# Side-chain substitutions in a minibinder against mouse CD22

The target was the Ig-like V-type domain of the B-cell receptor CD22 from Mus musculus.

Target sequence: SANDWTVDHPQTLFAWEGACIRIPCKYKTPLPKARLDNILLFQNYEFDKATKKFTGTVLYNATKTEKDPESELYLSKQGRVTFLGNRIDNCTLKIHPIRANDSGNLGLRMTAGTERWMEPIHLNVSE

Starting binder sequence: MELLFKEEDGDYVFELVRDPDGILVLYYSNKKTGKFFGAFETPKKDYKDPKKAFQKMKKLNLKLLNQ

Predicted structure:
């Protein structure tokens, strides 16, 4: 249905320390005309019920810096993470190098207008 | 997207593809379901011999899957 987020990616990815991986990822927002305004990648995230906010180490943060809805997200590499997707339907990420402490649940936080979504991505890293 | 190499090993299919930007990416998936388990960019130093890179990366991933 067009009224729910869908985020399609491998449920679990396996990697070794030092690897360069892509996380193939496609999405659909609940509103057909909405564009992605912000994407964050969390490491070891938790939801704080008291503040109603997610916390964790932020590995990547891209937000629209202009008010024009047709502007591209800031797509440059930030540290180890590169966003390879777009504002419409592609949330593919690249991580290089993979570190041992990347194991666990990464969190892909997406915002499109008033709609927000947190997608867990499980990564299993061999040292 | 250009498929360079494809091999099956046990329950897995490994494919090395060249994307439109010229980046070599190894994909592997379950043979019966087609579900992807990973995608790995090839180190740039290995582009001179893509077949050797493919075999090396396949071997590493098989070790991970058999742990």
């Amino acid at each position: 249905s067009a009224n729910d987020w869908t985020v399609d990616h491998p449920q679990t990815l396996f990697a070794w320390e030092g690897a360069c991986i892509r996380i193939p990822c496609k999405y659909k927002t609940p509103l057909p005309k909405a564009r992605l305004d912000n994407i964050l990648l969390f490491q070891n995230y938790e939801f704080d019920k008291a503040t109603k906010k997610f916390t964790g180490t932020v590995l990547y943060n891209a937000t629209k810096t202009e008010k024009d809805p047709e502007s591209e997200l800031y797509l440059s590499k930030q540290g180890r993470v590169t966003f390879l997707g777009n504002r419409i339907d592609n949330c593919t990420l690249k991580i290089h190098p993979i570190r041992a402490n990347d194991s666990g649940n990464l969190g892909l936080r997406m915002t499109a207008g008033t709609e927000r979504w947190m997608e867990p991505i499980h990564l299993n890293v061999s040292e | 997207m250009e498929l360079l190499f494809k091999e099956e090993d046990g329950d897995y299919v490994f494919e090395l593809v060249r994307d439109p930007d010229g980046i070599l990416v190894l994909y592997y998936s379950n043979k019966k379901t087609g579900k992807f388990f990973g995608a790995f960019e090839t180190p740039k130093k290995d582009y001179k011999d893509p077949k050797k890179a493919f075999q090396k990366m396949k071997k590493l991933n098989l070790k991970l899957l058999n742990q």

Every structure and binding outcome here came from prediction, not from measurement.

## L to R at position 60

Changing L to R at position 60 made the binder stickier toward the target in the prediction. The starting design could not be placed reliably on CD22, whereas this mutant settled into a defined pose, with R60 on the binder's helix lying against the target's W16. Arginine often pairs well with an indole ring, which may explain the gain. This mutant became the reference, the design to beat.

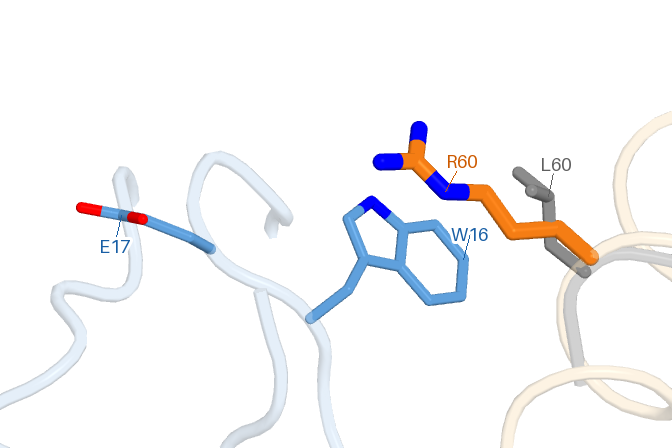
L to R at position 60, with the old side chain in gray, the new one in orange and the target's W16 and E17 in blue. Dashes in these pictures mark polar contacts in a single prediction; the text follows the consensus of the predictions, so the two can differ.

## A to D at position 39

The mutant with A to D at position 39 was predicted to fall far behind the reference. A39, on the binder's strand 4, had rested against the target's R22 and shared a main-chain hydrogen bond with it. With aspartate, no convincing complex formed. An acid near arginine might look attractive, but the paired strands probably left too little room or water for a carboxylate. A39 stayed.

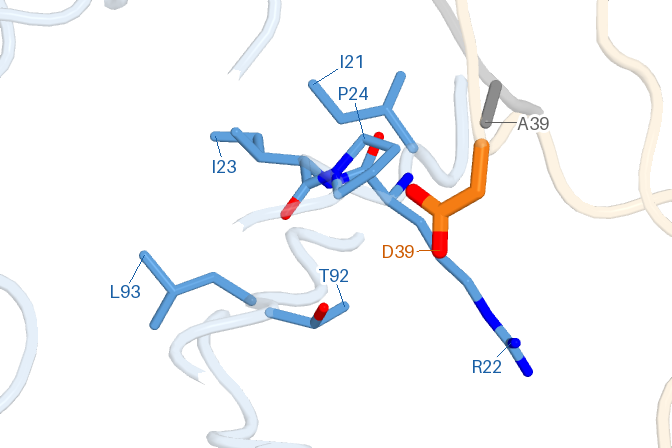
A to D at position 39, with the mutant laid onto the earlier pose near the target's I21, R22, I23 and P24.

## F to V at position 40

Introduced into strand 4, F to V at position 40 was neutral for predicted binding. F40 had covered the target's A15, W16, A19 and I21. Valine reached only W16, while the binder's A39 picked up the target's P24. Giving up so much contact at no apparent cost suggested that the ring had contributed little overall. The reference kept F40.

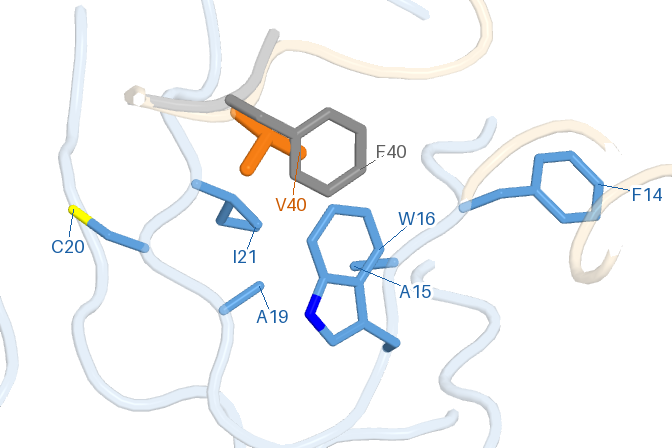
F to V at position 40, beside the target's A15, W16, A19 and I21.

## F to K at position 40

Substituting F to K at position 40 left the modelled binder far less sticky. Where phenylalanine had lain across the target's A15, W16, A19 and I21, lysine gave no dependable pose. Since valine had been tolerated, the positive charge was a likelier culprit than the missing ring. The substitution was dropped.

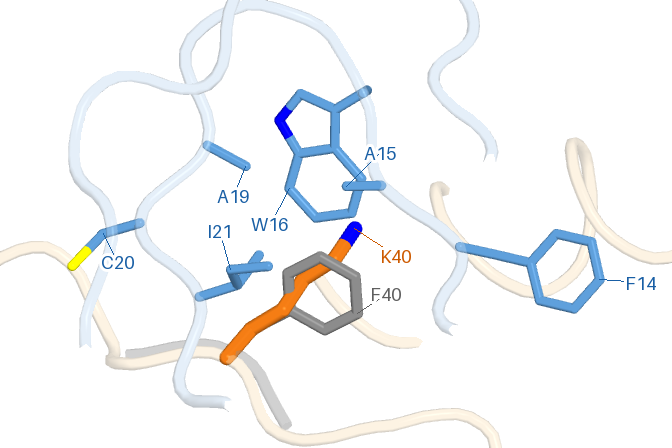
F to K at position 40, with the mutant superposed on the earlier pose by the target's A15, W16, A19 and I21.

## V to Q at position 25

With V to Q at position 25, the binder was expected to trail the reference. V25, on strand 3, had leaned against the target's R22, and with glutamine the binder's placement became uncertain. A compact nonpolar group probably supported the arginine's aliphatic stem better than a longer, flexible amide could. V25 was retained.

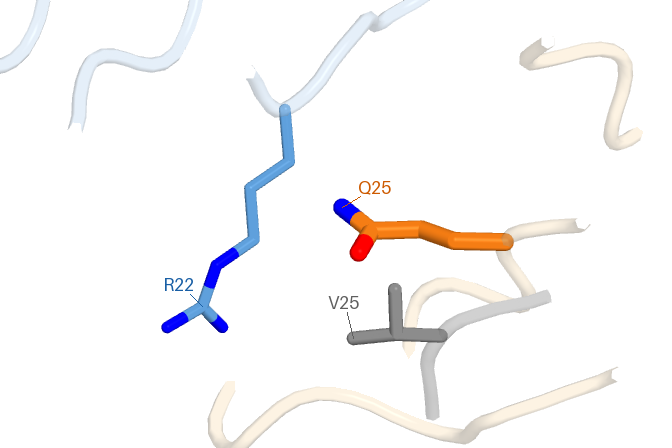
V to Q at position 25, next to the target's R22.

## F to L at position 37

On strand 4, F to L at position 37 was an improvement for predicted binding. F37 had only grazed the target's P10, T12, L13 and F14, and leucine brushed the same residues apart from F14. Such faint contacts did not explain the gain. L37 joined R60 in the new reference.

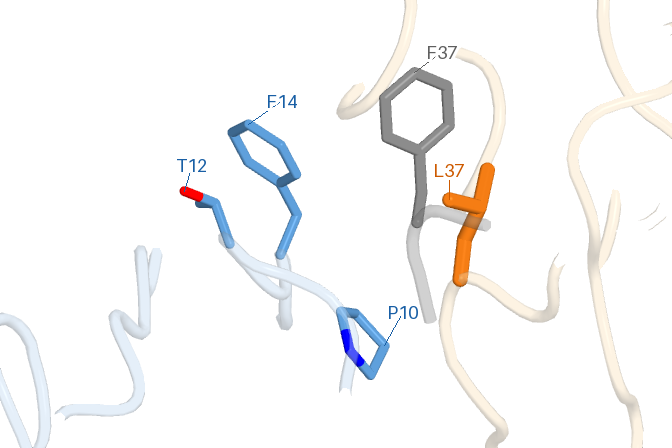
F to L at position 37, near the target's P10, T12 and F14.

## A to V at position 53

Changing A to V at position 53 sharply reduced the binder's computed grip on the target. Neither residue at this helix position made a persistent contact with CD22, so the interface offered no explanation. A β-branched side chain is less comfortable in a helix than alanine, and it may also have crowded the binder's own fold. The reference kept A53.

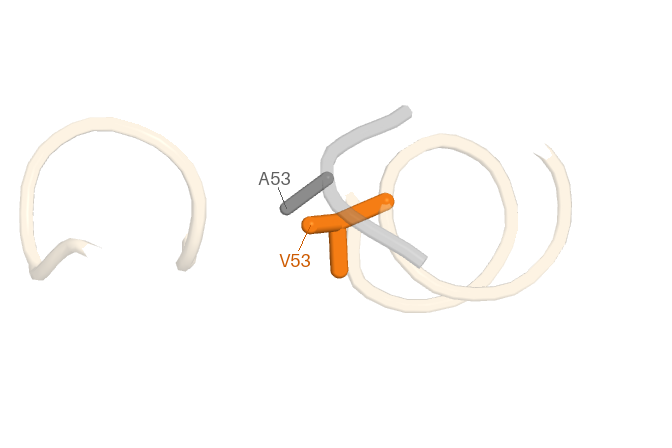
A to V at position 53, with no target residue close enough to be drawn.

## D to L at position 19

The prediction put D to L at position 19 behind the reference. D19, on strand 2, had formed a salt bridge with the target's R22, which leucine merely skimmed. The binder's V25 also lost its contact with R22, although its L65 gained one with the target's F14. A nonpolar side chain apparently could not replace a well-placed carboxylate, and D19 stayed.

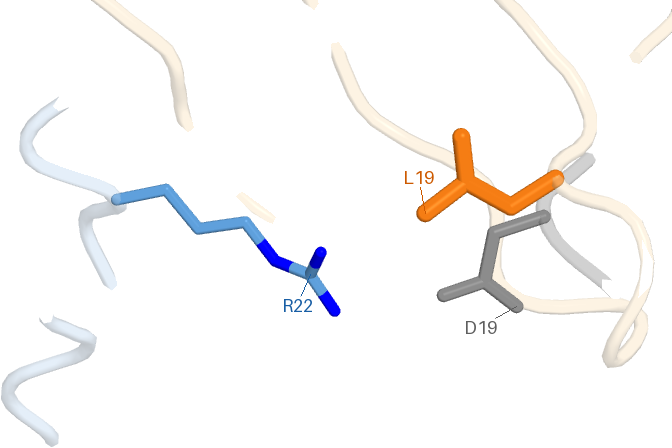
D to L at position 19, beside the target's R22.

## E to M at position 41

Introduced into the reference, E to M at position 41 was a major setback for predicted binding. E41, on strand 4, had made a main-chain hydrogen bond with the target's C20, lain against C20, R22 and K94, and formed salt bridges with R22 and K94. The mutant had no reliable binding mode. Methionine offers similar reach without the charge, so the lost ion pairs were the likely cause. E41 was kept.

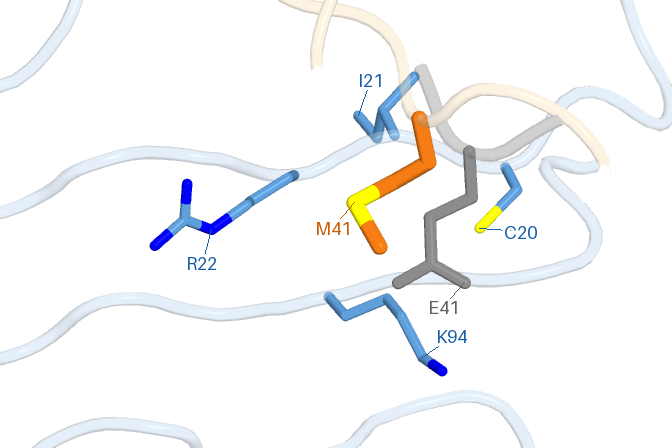
E to M at position 41, with the target's C20, I21, R22 and K94.

## D to E at position 19

Substituting D to E at position 19 rendered the binder far less sticky in the model. Aspartate's salt bridge with the target's R22 gave way to a glancing contact, and the binder's D21 paired with R22 instead. Elsewhere, the binder's F36 reached the target's P10, while its L64 came off the target's W16. Since the charge was unchanged, position 19 seemed to depend on aspartate's exact reach as well. The reference stood.

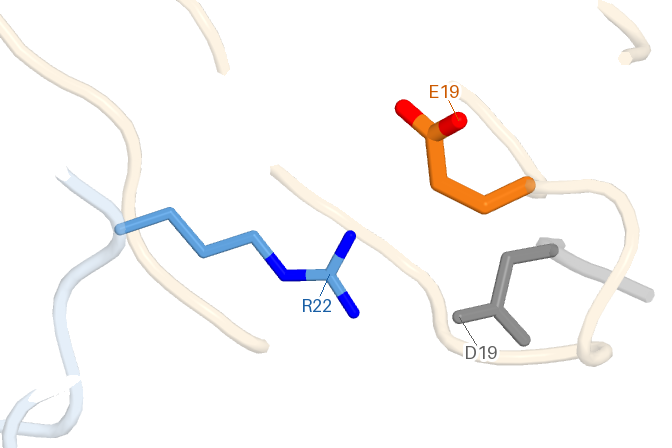
D to E at position 19, alongside the target's R22.

## F to E at position 40

The mutant with F to E at position 40 was predicted to come out far ahead of the reference. Of the target's A15, W16, A19 and I21, which F40 had covered, glutamate touched only A19. The new contacts lay elsewhere: the binder's Y28 settled against the target's F14 and hydrogen-bonded to its backbone, and the binder's F36 met the target's P10.

Removing the ring may have let the sheet seat differently, but valine had also removed bulk without helping. Given the result with lysine, a preference for negative charge seemed plausible, though E40 made no salt bridge to the target. E40 was carried forward with R60 and L37.

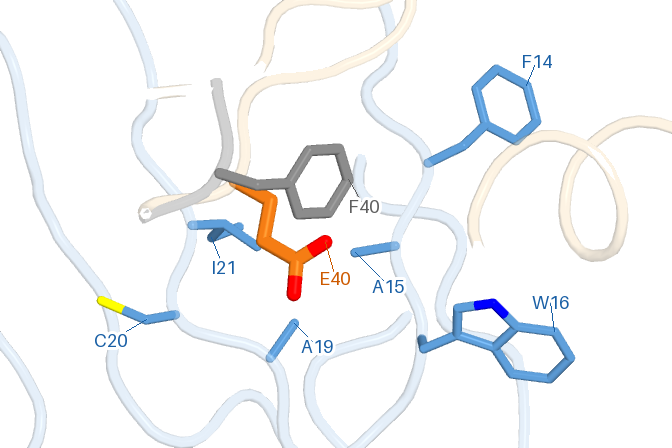
F to E at position 40, among the target's F14, A15, W16, A19 and I21.

## L to P at position 65

Near the end of the helix, L to P at position 65 was a severe setback for modelled binding. L65 had rested on the target's F14, whereas proline only brushed the target's S126, and the binder's Q67 lost its hydrogen bond to that serine. Proline lacks the amide hydrogen that a helix uses, so it probably distorted the last turn besides removing a hydrophobic contact. L65 stayed.

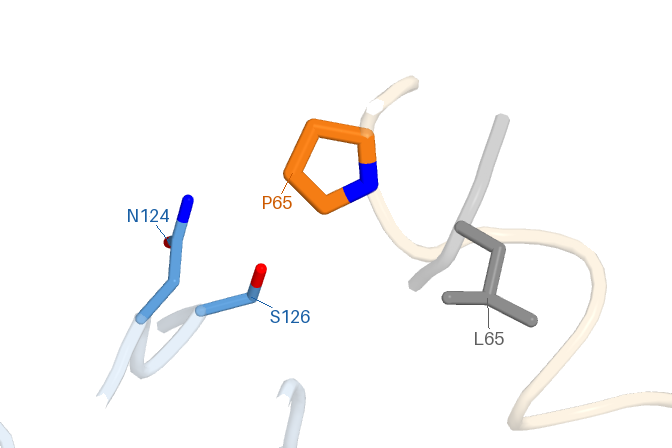
L to P at position 65, with the old binder laid onto the new pose near the target's N124 and S126.

## K to Q at position 63

Changing K to Q at position 63 left the binder about as sticky as before in the prediction. K63, on the helix, had lain against the target's W16, and glutamine scarcely reached it. Neither that contact nor the positive charge appeared to matter much. The substitution was not carried forward.

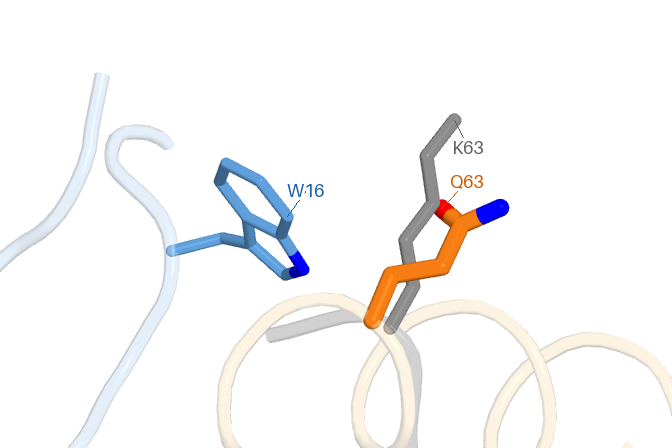
K to Q at position 63, next to the target's W16.

## E to V at position 41

With E to V at position 41, the binder was expected to finish far behind the reference. Glutamate's salt bridges to the target's R22 and K94 disappeared, and the binder took up a different pose. V41 paired its backbone with the target's F14 instead of C20 and sat against A15, W16 and I21. Taken with the methionine result, this suggested that the acid helped set the register of strand 4. E41 remained.

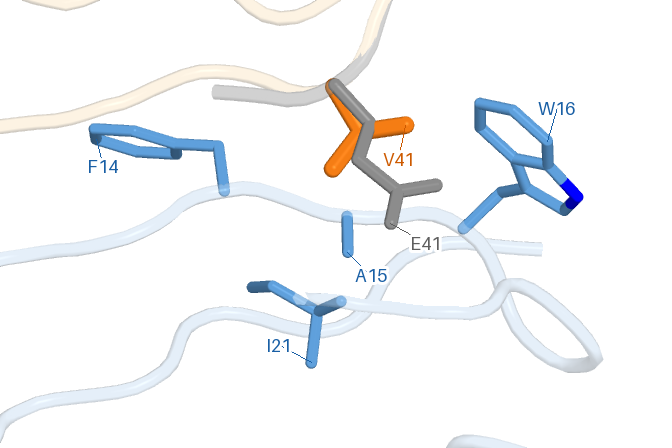
E to V at position 41, with the old binder superposed on the new pose by the target's F14, A15, W16 and I21.

## L to N at position 37

Introduced into this binder, L to N at position 37 was a setback for computed binding. In the current reference, L37 shared a main-chain hydrogen bond with the target's F14 and also nestled against it. Asparagine kept only the hydrogen bond. The binder's Y28 and F36 also lost their packing against the target's F14 and L13, respectively. This patch appeared to prefer a nonpolar side chain, and L37 was retained.

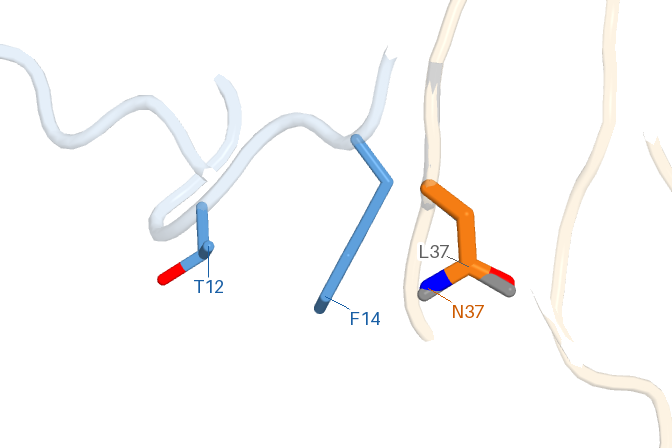
L to N at position 37, near the target's T12 and F14.

## E to M at position 40

Substituting E to M at position 40 made the modelled binder much less sticky. Methionine reached the target's A15 and W16 as well as A19, glutamate's only partner, and the binder's L64 gained the target's S126. However, the binder's V25 left the target's R22, and the backbone hydrogen bond between its R60 and the target's W16 was lost. Filling this patch may have shifted the binder away from more valuable interactions. E40 stayed.

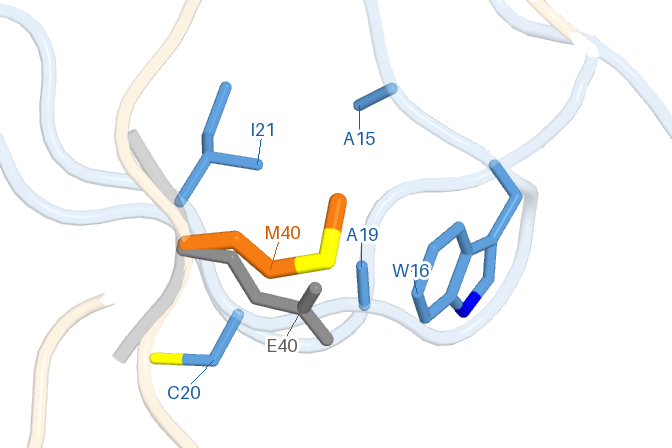
E to M at position 40, beside the target's A15, W16 and A19.

## E to L at position 40

The prediction placed E to L at position 40 far behind the reference. Leucine extended the contact from the target's A19 to W16 and I21. As with methionine, the binder's L64 met the target's S126, and its R60 lost the backbone hydrogen bond to W16. The repeated pattern suggested that extra hydrophobic contact here could not make up for losing glutamate. The reference was unchanged.

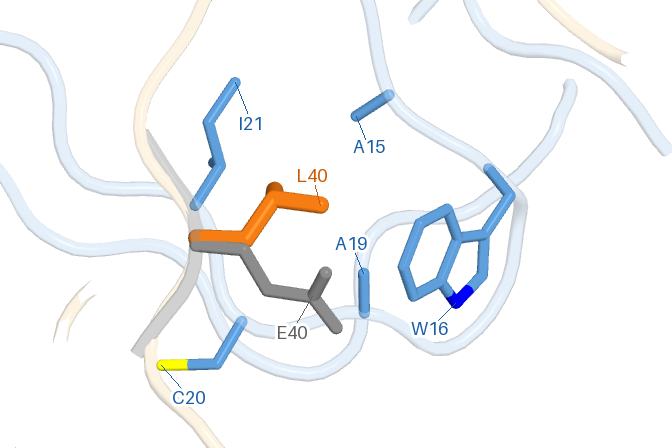
E to L at position 40, with the target's W16, A19 and I21.

## F to I at position 36

In the loop before strand 4, F to I at position 36 improved predicted binding. F36 had spread over the target's P10, L13 and P24, while isoleucine kept only P10. The contacts alone did not account for the gain, though a smaller side chain may have let the loop sit with less strain. This mutant became the reference.

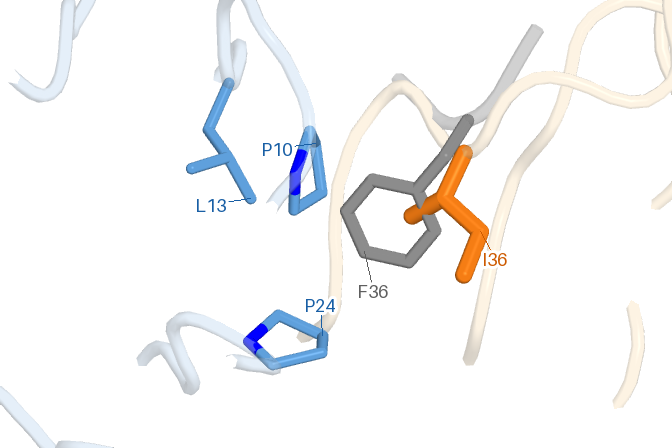
F to I at position 36, near the target's P10, L13 and P24.

## L to F at position 37

Changing L to F at position 37, back to the starting residue, made the binder neither more nor less sticky in the model. Both residues lay against the target's F14 and shared a main-chain hydrogen bond with it. Leucine's earlier advantage therefore seemed to depend on its surroundings, which had since changed at positions 36 and 40. L37 was kept.

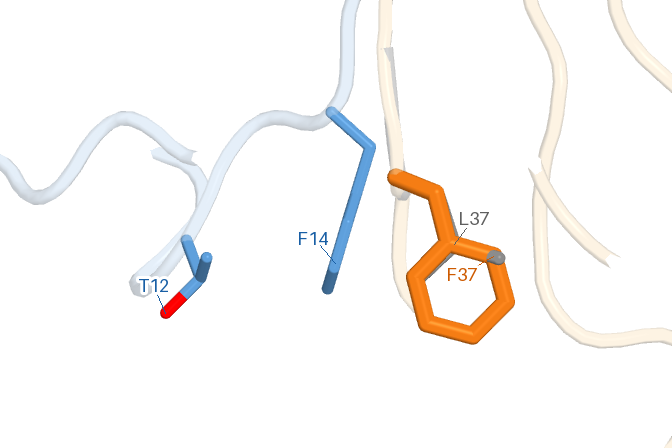
L to F at position 37, beside the target's T12 and F14.

## The design with I36, L37, E40 and R60

The best design of the series combined F to I at position 36, F to L at position 37, F to E at position 40 and L to R at position 60. It was predicted to bind far better than the start, and its interface was modelled with confidence.

Final binder sequence: MELLFKEEDGDYVFELVRDPDGILVLYYSNKKTGKILGAEETPKKDYKDPKKAFQKMKKRNLKLLNQ

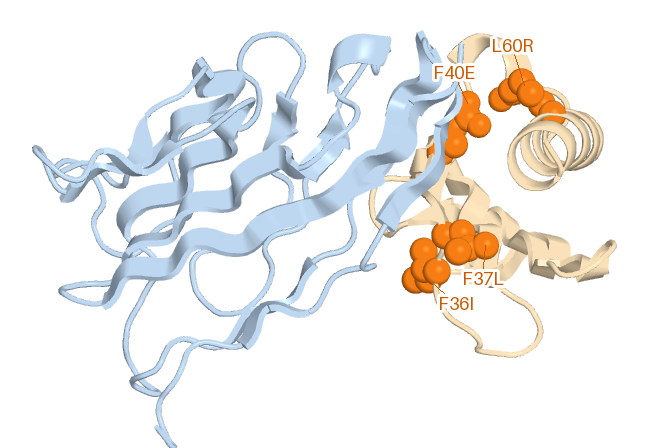
The whole final complex, with the target in pale blue, the binder in pale orange and the side chains that differ from the start as orange spheres.

## What the predictions favored against CD22

The predictions favored a binder strand that paired with the target's backbone, with binder positions 37, 39 and 41 bonded to the target's F14, R22 and C20, respectively. The target's basic patch called for precisely placed acids: glutamate at 41 for R22 and K94, and the shorter aspartate at 19 for R22. The binder's small nonpolar A39 and V25 completed the setting around that arginine.

Around the target's F14, the models preferred leucine or phenylalanine at binder position 37, accompanied by Y28, L64 and L65. Arginine at 60 suited the target's W16, and isoleucine at 36 suited its P10. Position 40 did best with glutamate despite facing a nonpolar patch, while position 63 accepted either lysine or glutamine.

The changes to avoid were loss of the acid at 19 or 41, a longer acid at 19, aspartate at 39, polar amides at 25 or 37, and lysine or a hydrophobic replacement for glutamate at 40. In the helix, valine at 53 and proline at 65 were also costly. Broader contact by one side chain was a poor guide to predicted binding, since the favored residues at 36 and 40 touched less of the target than those they replaced.